The target was the bacterial toxin RelG: MAQTPYHVKIAPAAQRHIRALPAKNQKTIIKLIEALAINPRPPGVTKIEGMTGLYSEDVNHHRLIYKVEEQEVLLLMVK

The starting binder was this nanobody, numbered sequentially along its chain: QVKLQESGGGLVQPGESLTLSCAVSVRLDNFHRMGWYRQAPGKQREMVASIIIGILEEYLDSVKGRFTVSRDNTKNTVKLQMNSLKPEDTAIYYCNAGRPRKGGREDYWGQGTQVTVSS

Predicted structure:
């Protein structure tokens, strides 16, 4: 049975980048964001040293930088 | 417990406008997808308009330019502005909110509100 582990918030810079992407890439980003809501620490994710809860993930030619706290994921950058 | 309640349906003439509203019992940022579906008698339920991850919008092709979906995070409401209504828009309109879950997607539905467009 599914449940909601994390609230995903999208910082203004990430919002602007997502809005500027072609529709195909937007669909890809949406799926990645949905996956983070379920598991924000997937196998192979890079934890950024020196900062608690900060991660970088490269998937499908996109780099996501985000912060994880308790029940929230803050998507800081999408490149 | 998540509850969705639609309002604003009614009987109108072709060319008129209606605004549907959906009151949501929890904060809207709980959901990655929010929007409106409709079902006419004898037809399958179809997506009409959706807000995705709070920043992207999708519309059924036949309503583009006539319908606008929006949300108000402070009032926990989602709205559908329906302009230039046609008899083909006659249906029960349902508010929907969805979020990802392990093993699938979790969807919540309102009870629906009737929109009837007749000459």
């Amino acid at each position: 049975m599914a449940q909601t582990p994390y609230h995903v918030k999208i910082a203004p810079a990430a919002q602007r980048h997502i809005r500027a992407l072609p529709a195909k890439n937007q669909k890809t980003i949406i799926k990645l964001i949905e996956a983070l809501a379920i598991n924000p620490r997937p196998p192979g994710v890079t934890k950024i040293e020196g900062m608690t809860g900060l991660y970088s993930e490269d998937v499908n030619h996109h780099r996501l930088i985000y912060k994880v706290e308790e029940q929230e994921v803050l998507l800081l950058m999408v490149k | 417990q998540v509850k969705l309640q639609e309002s604003g349906g009614g009987l109108v003439q072709p060319g008129e406008s209606l605004t549907l509203s959906c009151a949501v019992s929890v904060r809207l940022d709980n959901f990655h997808r929010m929007g409106w579906y409709r079902q006419a008698p004898g037809k399958q339920r179809e997506m009409v308009a959706s807000i995705i991850i709070g920043i992207l919008e999708e519309y059924l092709d036949s309503v583009k330019g006539r319908f606008t979906v929006s949300r108000d995070n402070t009032k926990n409401t989602v709205k559908l502005q329906m302009n230039s209504l046609k008899p083909e828009d006659t249906a029960i309109y349902y508010c929907n909110a969805g979020r990802p879950r392990k093993g699938g997607r979790e969807d919540y539905w309102g009870q629906g509100t009737q929109v009837t467009v007749s000459s």

Every structure here was a computer model of the two proteins together, and every outcome a prediction drawn from it rather than a measurement.

Let's begin in the binder's CDR3, with P100Y. Pro100 rested against the target's Glu34 and Ile38. With tyrosine there, predicted affinity was far lower than for the starting design, which remained the current lead. The variant could not be placed reliably on the target, so we can only infer that the large ring did not fit, or that the loop needed proline's rigidity.

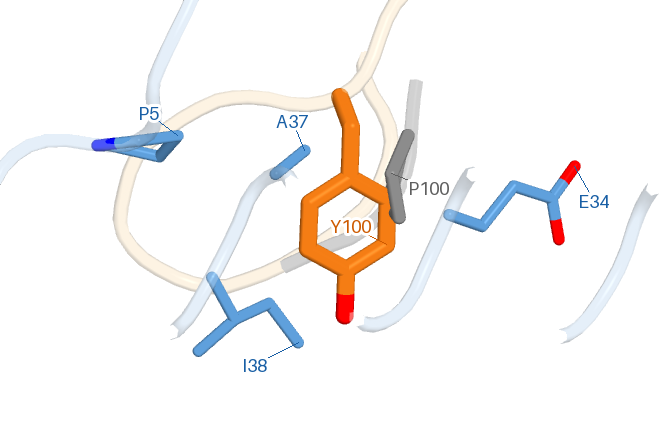
P100Y near the target's Glu34, Ala37 and Ile38, with the old side chain gray, the new one orange and target residues blue. In every panel, a dashed line is a polar contact in that particular model; a bond that most other predictions lack is treated as absent in the text.

The next variant paired R33K in CDR1 with L56K in CDR2. Arg33 formed a salt bridge with the target's Glu34, and Leu56 lay against its Gln26 and Ile30. Predicted affinity came out far lower, and no dependable binding arrangement emerged. Lysine at 33 kept the charge but shortened the reach, while lysine at 56 put a charge where a hydrophobic contact had been. Either could have been responsible.

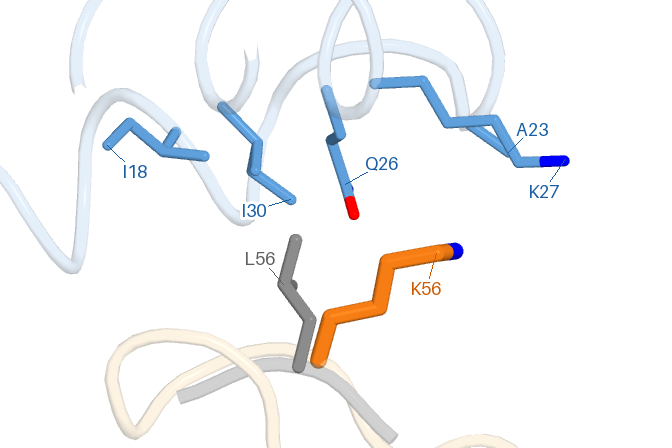
L56K beside the target's Gln26, Lys27 and Ile30.

Back in CDR3, P100V came together with K102G. Pro100, you'll recall, met the target's Glu34 and Ile38, while Lys102 only grazed that isoleucine. This variant had far lower predicted affinity, and its position on the target was uncertain. Removing a proline and adding a glycine both loosen a backbone, so the loop may have lost its shape.

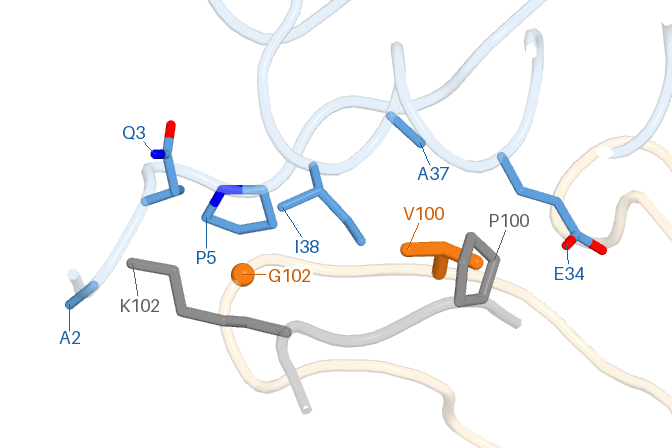
P100V and K102G, with the target's Pro5, Glu34, Ala37 and Ile38.

Now consider I52E in CDR2 with R99H in CDR3. Ile52 leaned on the target's Ile30, and Arg99 had no lasting contact. Predicted affinity was about the same, so neither substitution was kept. Glu52 still reached Ile30 but sat near the like charge of the target's Glu34, and His99 brushed its Pro5. The binder's Arg33 lost its salt bridge, while its Glu58 gained one with the target's Lys27, and new backbone hydrogen bonds appeared. Gains and losses may have cancelled.

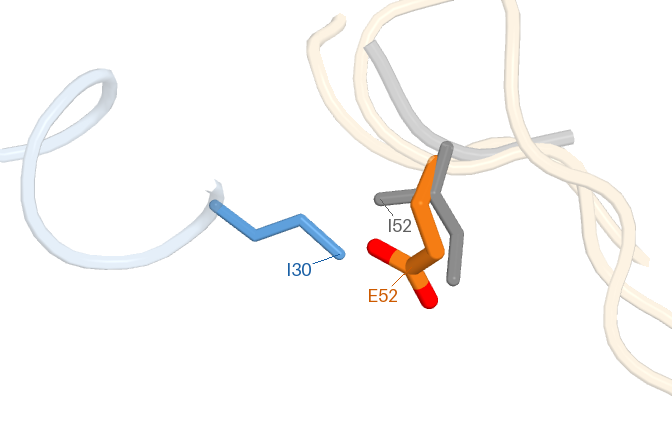
I52E next to the target's Ile30.

What about exchanging arginines for lysines in CDR3, with R99K and R101K? Arg99 had no steady partner, and Arg101 lay against the target's Ala2. Predicted affinity hardly moved, and the current lead stood. Lys99 was likewise unengaged, and Lys101 just reached the target's Ile38. Both substitutions preserved the charge at the margin of the interface, which probably explained the indifference.

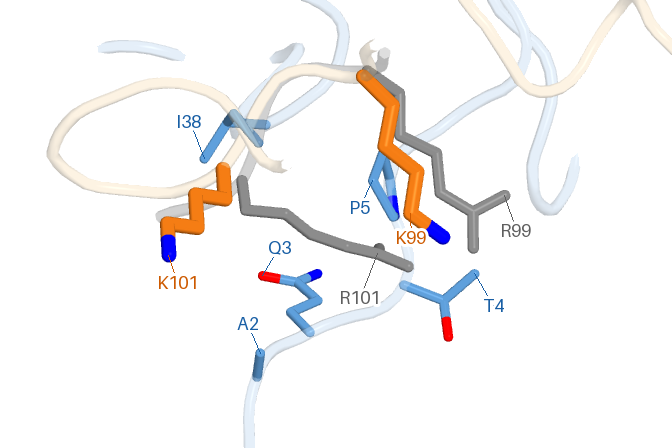
R99K and R101K, with the target's Ala2, Pro5 and Ile38.

Then came I55E in CDR2 with K102R in CDR3. Ile55 nestled against Gln15, Ile18 and Arg19 on a target helix, and Lys102 skimmed the target's Ile38. The result was far lower predicted affinity, without a trustworthy model of the complex. You might have expected glutamate to pair with Arg19, but losing hydrophobic contact with Ile18 plausibly mattered more. A contribution from K102R could not be excluded.

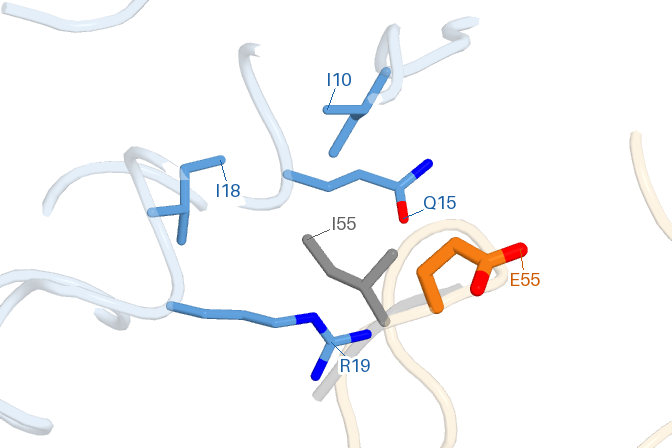
I55E among the target's Ile10, Gln15, Ile18 and Arg19.

The same positions changed again in I55L and K102P, replacing the isoleucine on that helix and the lysine at the edge of the target's Ile38. Here predicted affinity was essentially unchanged, and the variant was set aside. Leu55 kept the isoleucine's partners and Pro102 settled onto Ile38, though the binder's His32 lost touch with the target's Val8. Position 55 seemed to tolerate a different hydrophobic shape.

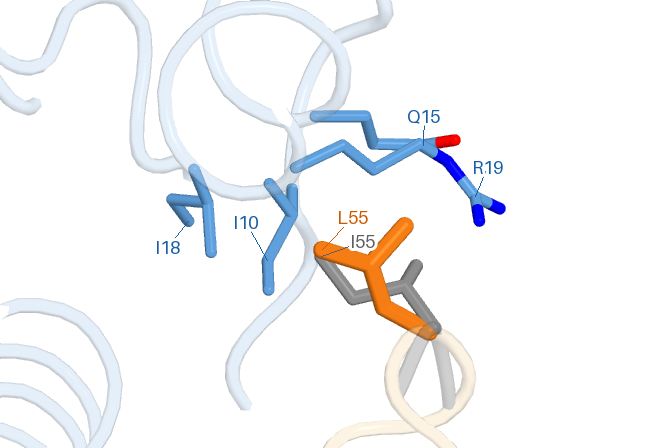
I55L facing the target's Gln15, Ile18 and Arg19.

Over in CDR1, we come to H32L. His32 sat against the target's Val8, Ile33 and Glu34. Predicted affinity was higher, and this variant became the current lead. Leu32 touched the same residues, so the gain probably lay in the quality of the contact. Valine and isoleucine side chains offer nothing to histidine's polar nitrogens, whereas leucine can be buried beside them without that penalty.

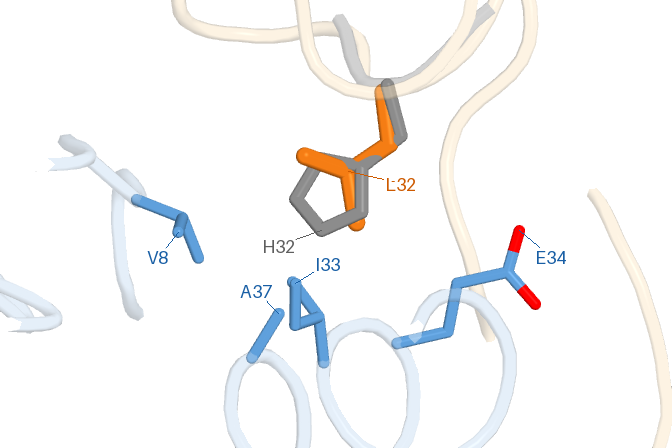
H32L with the target's Val8, Ile33, Glu34 and Ala37.

With Leu32 in place, the next variant added D29A and R33L, both in CDR1. Asp29 lay against the target's His7, and Arg33 paired with its Glu34. Together they gave far lower predicted affinity. Ala29 still met His7, but Leu33 scarcely reached Glu34 and could form no salt bridge. That loss was the natural suspect, although it was not isolated, and the I52E variant had absorbed the same loss while gaining other contacts.

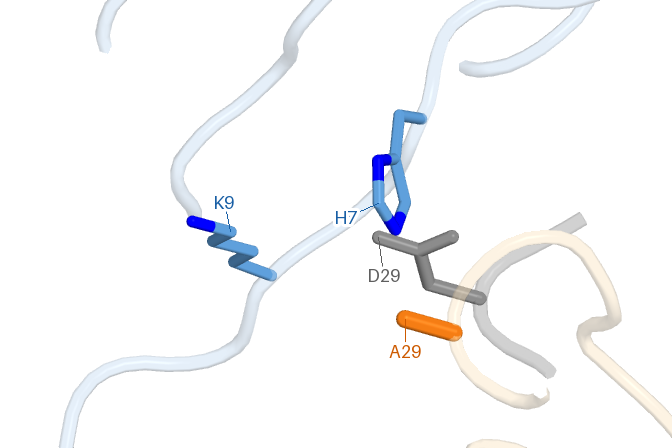
D29A near the target's His7 and Lys9.

Take I52Y in CDR2 with G98A in CDR3. Ile52 contacted the target's Ile30, while Gly98 had no consistent partner. This pair made predicted affinity higher, and both substitutions joined Leu32 in the current lead. Tyr52 stayed on Ile30, and Ala98 remained unengaged. Elsewhere, the binder's Asp29 and Asn30 gained hydrogen bonds to the target's backbone at Val8 and Pro5, respectively. The ring may have covered Ile30 better, or alanine may have steadied CDR3; we cannot divide the credit.

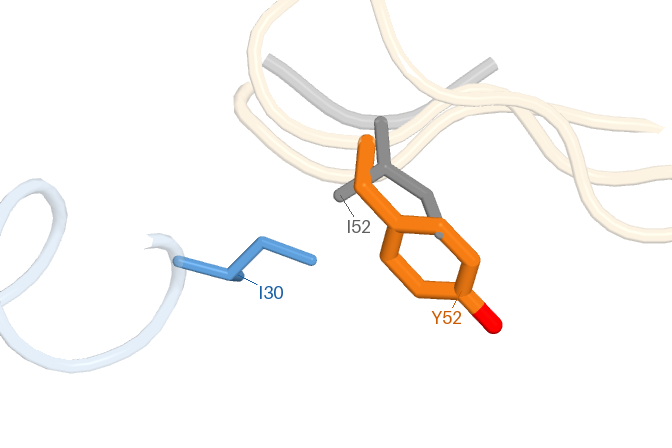
I52Y alongside the target's Ile30.

Another variant combined D29Y and L32G in CDR1 with I55K in CDR2. On the target, Asp29 touched His7 and shared a backbone hydrogen bond with Val8, Leu32 covered Val8, Ile33 and Glu34, and Ile55 met Gln15 and Ile18. Predicted affinity was far lower than for the current lead, and the binder found no clear placement. Glycine removed a useful hydrophobic side chain, lysine brought positive charge toward the target's Arg19, and tyrosine added bulk. Any of these might have hurt.

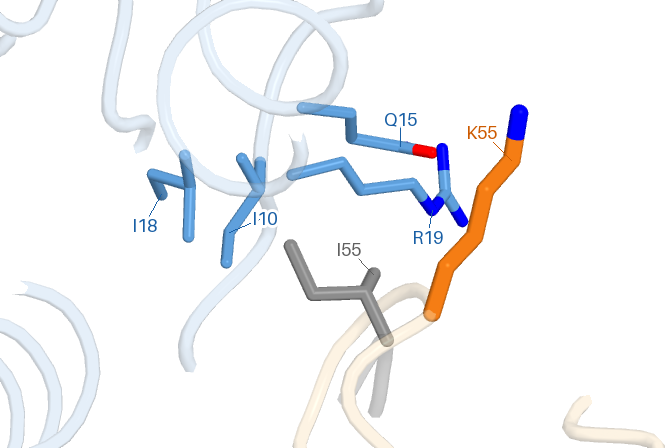
I55K, with the variant superimposed on the earlier design's pose, near the target's Gln15, Ile18 and Arg19.

Next were I53L in CDR2 and K102N in CDR3. Ile53 reached into a cluster of target isoleucines, Ile10, Ile18, Ile30 and Ile33, while Lys102 made glancing contact with the target's Ile38. For this variant, predicted affinity was far lower. Leu53 retained only Ile30 and Ile33, and the recently gained CDR1 hydrogen bonds disappeared, although the binder's Glu58 picked up the target's Lys27. Asn102 remained as peripheral as the lysine. Leucine's different branching may have fitted the cluster less well in this setting.

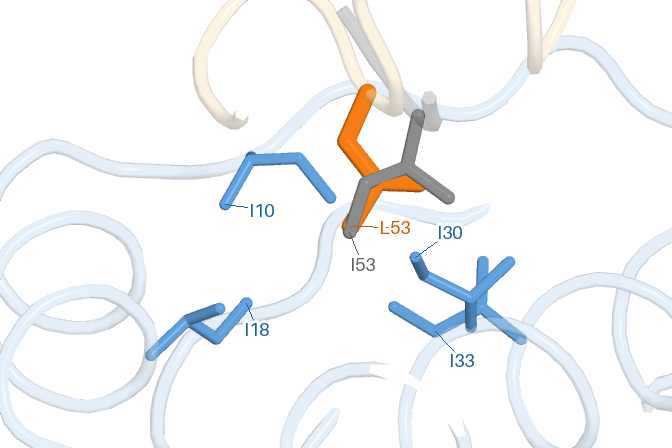
I53L amid the target's Ile10, Ile18, Ile30 and Ile33.

Staying in CDR2, consider I53Q, I55Y and L56N together. Ile53 occupied that isoleucine cluster, Ile55 touched the target's Gln15 and Ile18, and Leu56 now spanned its Ile18, Arg19, Gln26 and Ile30. Far lower predicted affinity followed, with a complex too uncertain to read contacts from. Polar amides at 53 and 56 were probably poor partners for so oily a surface, and the tyrosine's own effect could not be separated.

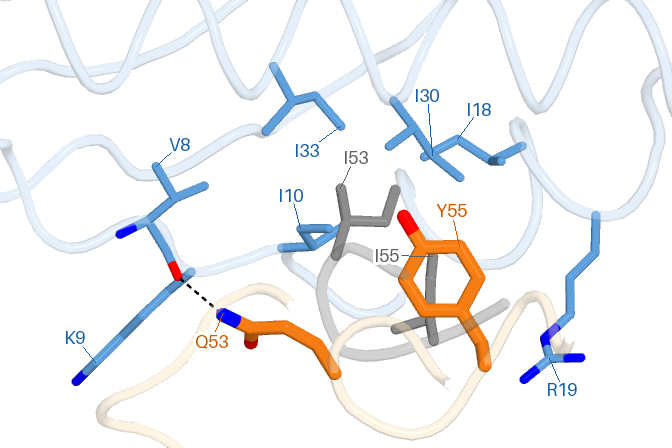
I53Q and I55Y, with the target's Ile10, Ile18, Arg19, Ile30 and Ile33.

R101G was a single substitution in CDR3, where Arg101 only brushed the target's Ala2 and Ile38. It left predicted affinity about level, and the current lead was retained. Gly101 lightly touched the target's Pro5. The binder's Asn30 moved its hydrogen bonding to the target backbone at Tyr6 and Val8, its Asp29 lost the bond to Val8, and its Glu58 paired with the target's Lys27. The arginine side chain apparently contributed little.

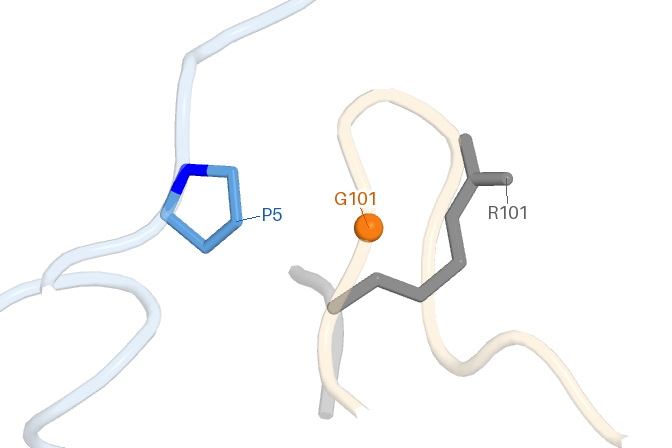
R101G near the target's Pro5, with the old binder superimposed on the new pose.

Then there was L32A in CDR1 with I55M in CDR2. Leu32 lay across the target's Val8, Ile33 and Glu34, and Ile55 against its Gln15 and Ile18. Predicted affinity ended up far lower, and no convincing complex was obtained. Methionine preserved hydrophobic character, so the likelier cause was the gap left by alanine. That fitted the earlier glycine variant, though neither truncation was tried alone.

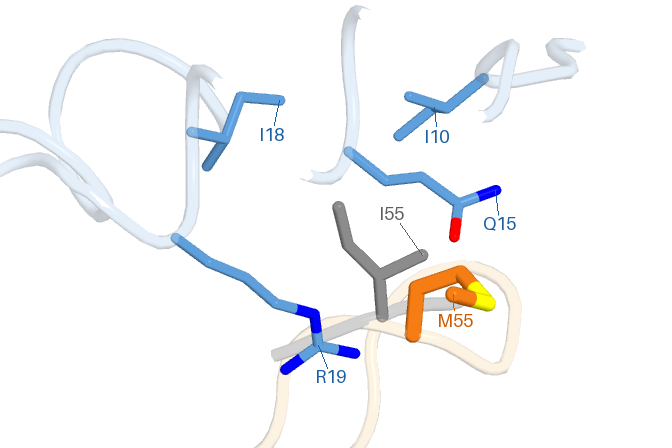
I55M beside the target's Ile10, Gln15, Ile18 and Arg19.

Now let's put I55F together with R101G. Again, Ile55 touched the target's Gln15 and Ile18, and Arg101 grazed its Ala2 and Ile38. The combination had higher predicted affinity and became the current lead. Phe55 extended over the target's Ile10, Gln15, Ile18 and Arg19, while Gly101 made only faint contacts. R101G alone had produced the same rearrangements elsewhere with no predicted gain, which pointed to the phenylalanine. Its broad ring presumably buried more of this surface.

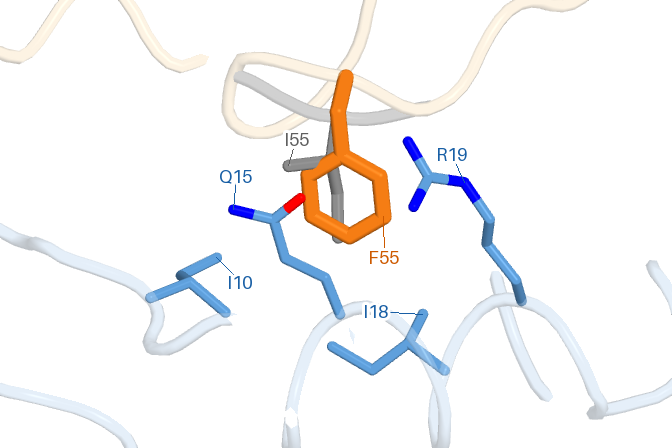
I55F against the target's Ile10, Gln15, Ile18 and Arg19.

On that background came I53L and G54F in CDR2, with K102N in CDR3. Ile53 sat in the target's isoleucine cluster, Gly54 had no regular contact, and Lys102 now rested on the target's Thr4. Predicted affinity was higher, and all three substitutions entered the current lead. Leu53 again reached only the target's Ile30 and Ile33, but Phe54 found its Val8, and the binder's Arg105 gained a salt bridge to its Glu34. Asn102 skimmed the target's N-terminal loop, while the binder's Phe55 and Leu56 gave up some contacts.

Remember that I53L with K102N had fared badly before. The new ring at 54 may have compensated, but positions 55 and 101 had also changed in between, so the comparison did not isolate it.

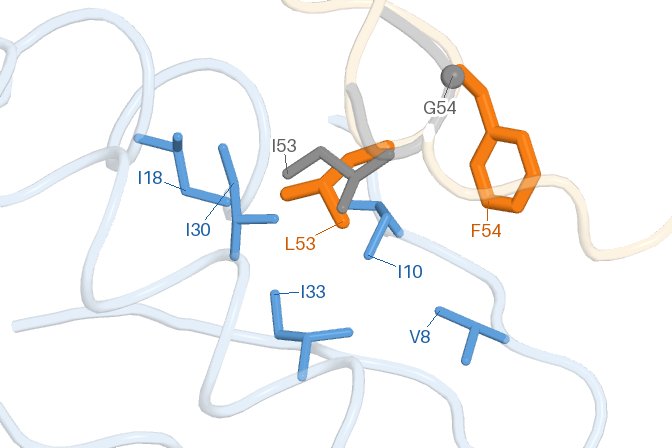
I53L and G54F, with the target's Val8, Ile10, Ile18, Ile30 and Ile33.

Returning to CDR1, R33D replaced the arginine that formed a salt bridge with the target's Glu34. With aspartate, predicted affinity was far lower, and the substitution was discarded. Asp33 put a negative charge close to Glu34, and the binder's Tyr52 lost contact with the target's Lys27. Turning an attraction into a repulsion was the most likely explanation.

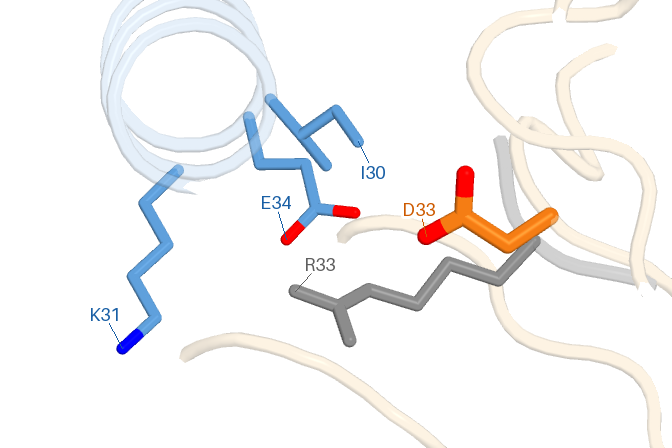
R33D near the target's Ile30, Lys31 and Glu34.

So the best design carried H32L, I52Y, I53L, G54F, I55F, G98A, R101G and K102N. Its predicted affinity was far higher than the starting nanobody's, and its interface was modelled with confidence.

This was its sequence: QVKLQESGGGLVQPGESLTLSCAVSVRLDNFLRMGWYRQAPGKQREMVASIYLFFLEEYLDSVKGRFTVSRDNTKNTVKLQMNSLKPEDTAIYYCNAARPGNGGREDYWGQGTQVTVSS

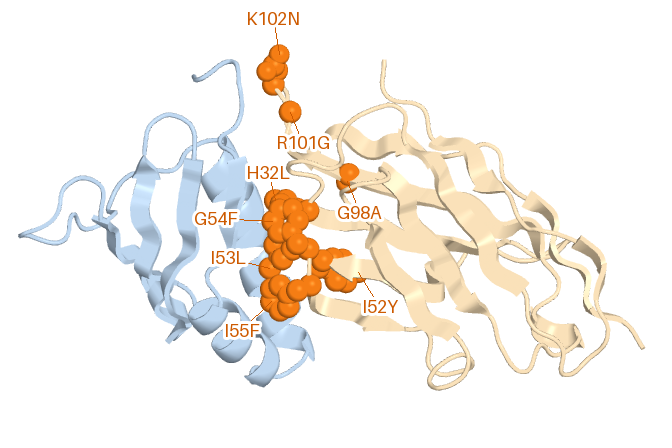
The whole final complex, with the target pale blue, the binder pale orange and side chains that differ from the start as orange spheres.

What, then, did this target want? The predictions favored substantial hydrophobic side chains in CDR1 and CDR2. The clearest cases were leucine at binder position 32, against the target's Val8 and Glu34, and phenylalanine at 55, over its Gln15, Ile18 and Arg19. Around them, the binder's Tyr52, Leu53, Phe54 and Leu56 covered the target's Val8 and its helical face from Gln26 to Ile33, with leucine at 53 acceptable only in suitable company.

The predictions also favored complementary polar contacts: binder Arg33 and Arg105 opposite the target's Glu34, binder Glu58 opposite its Lys27, and binder Asn30 hydrogen-bonded to its backbone. In CDR3, they favored keeping Pro100, which ended up against the target's Pro5 and Ala37, while positions 99, 101 and 102 were more forgiving. They argued most directly against negative charge at 33 and tyrosine at 100. From combined substitutions, and so less surely, they also argued against shrinking position 32 or putting charged or amide side chains at 53, 55 and 56.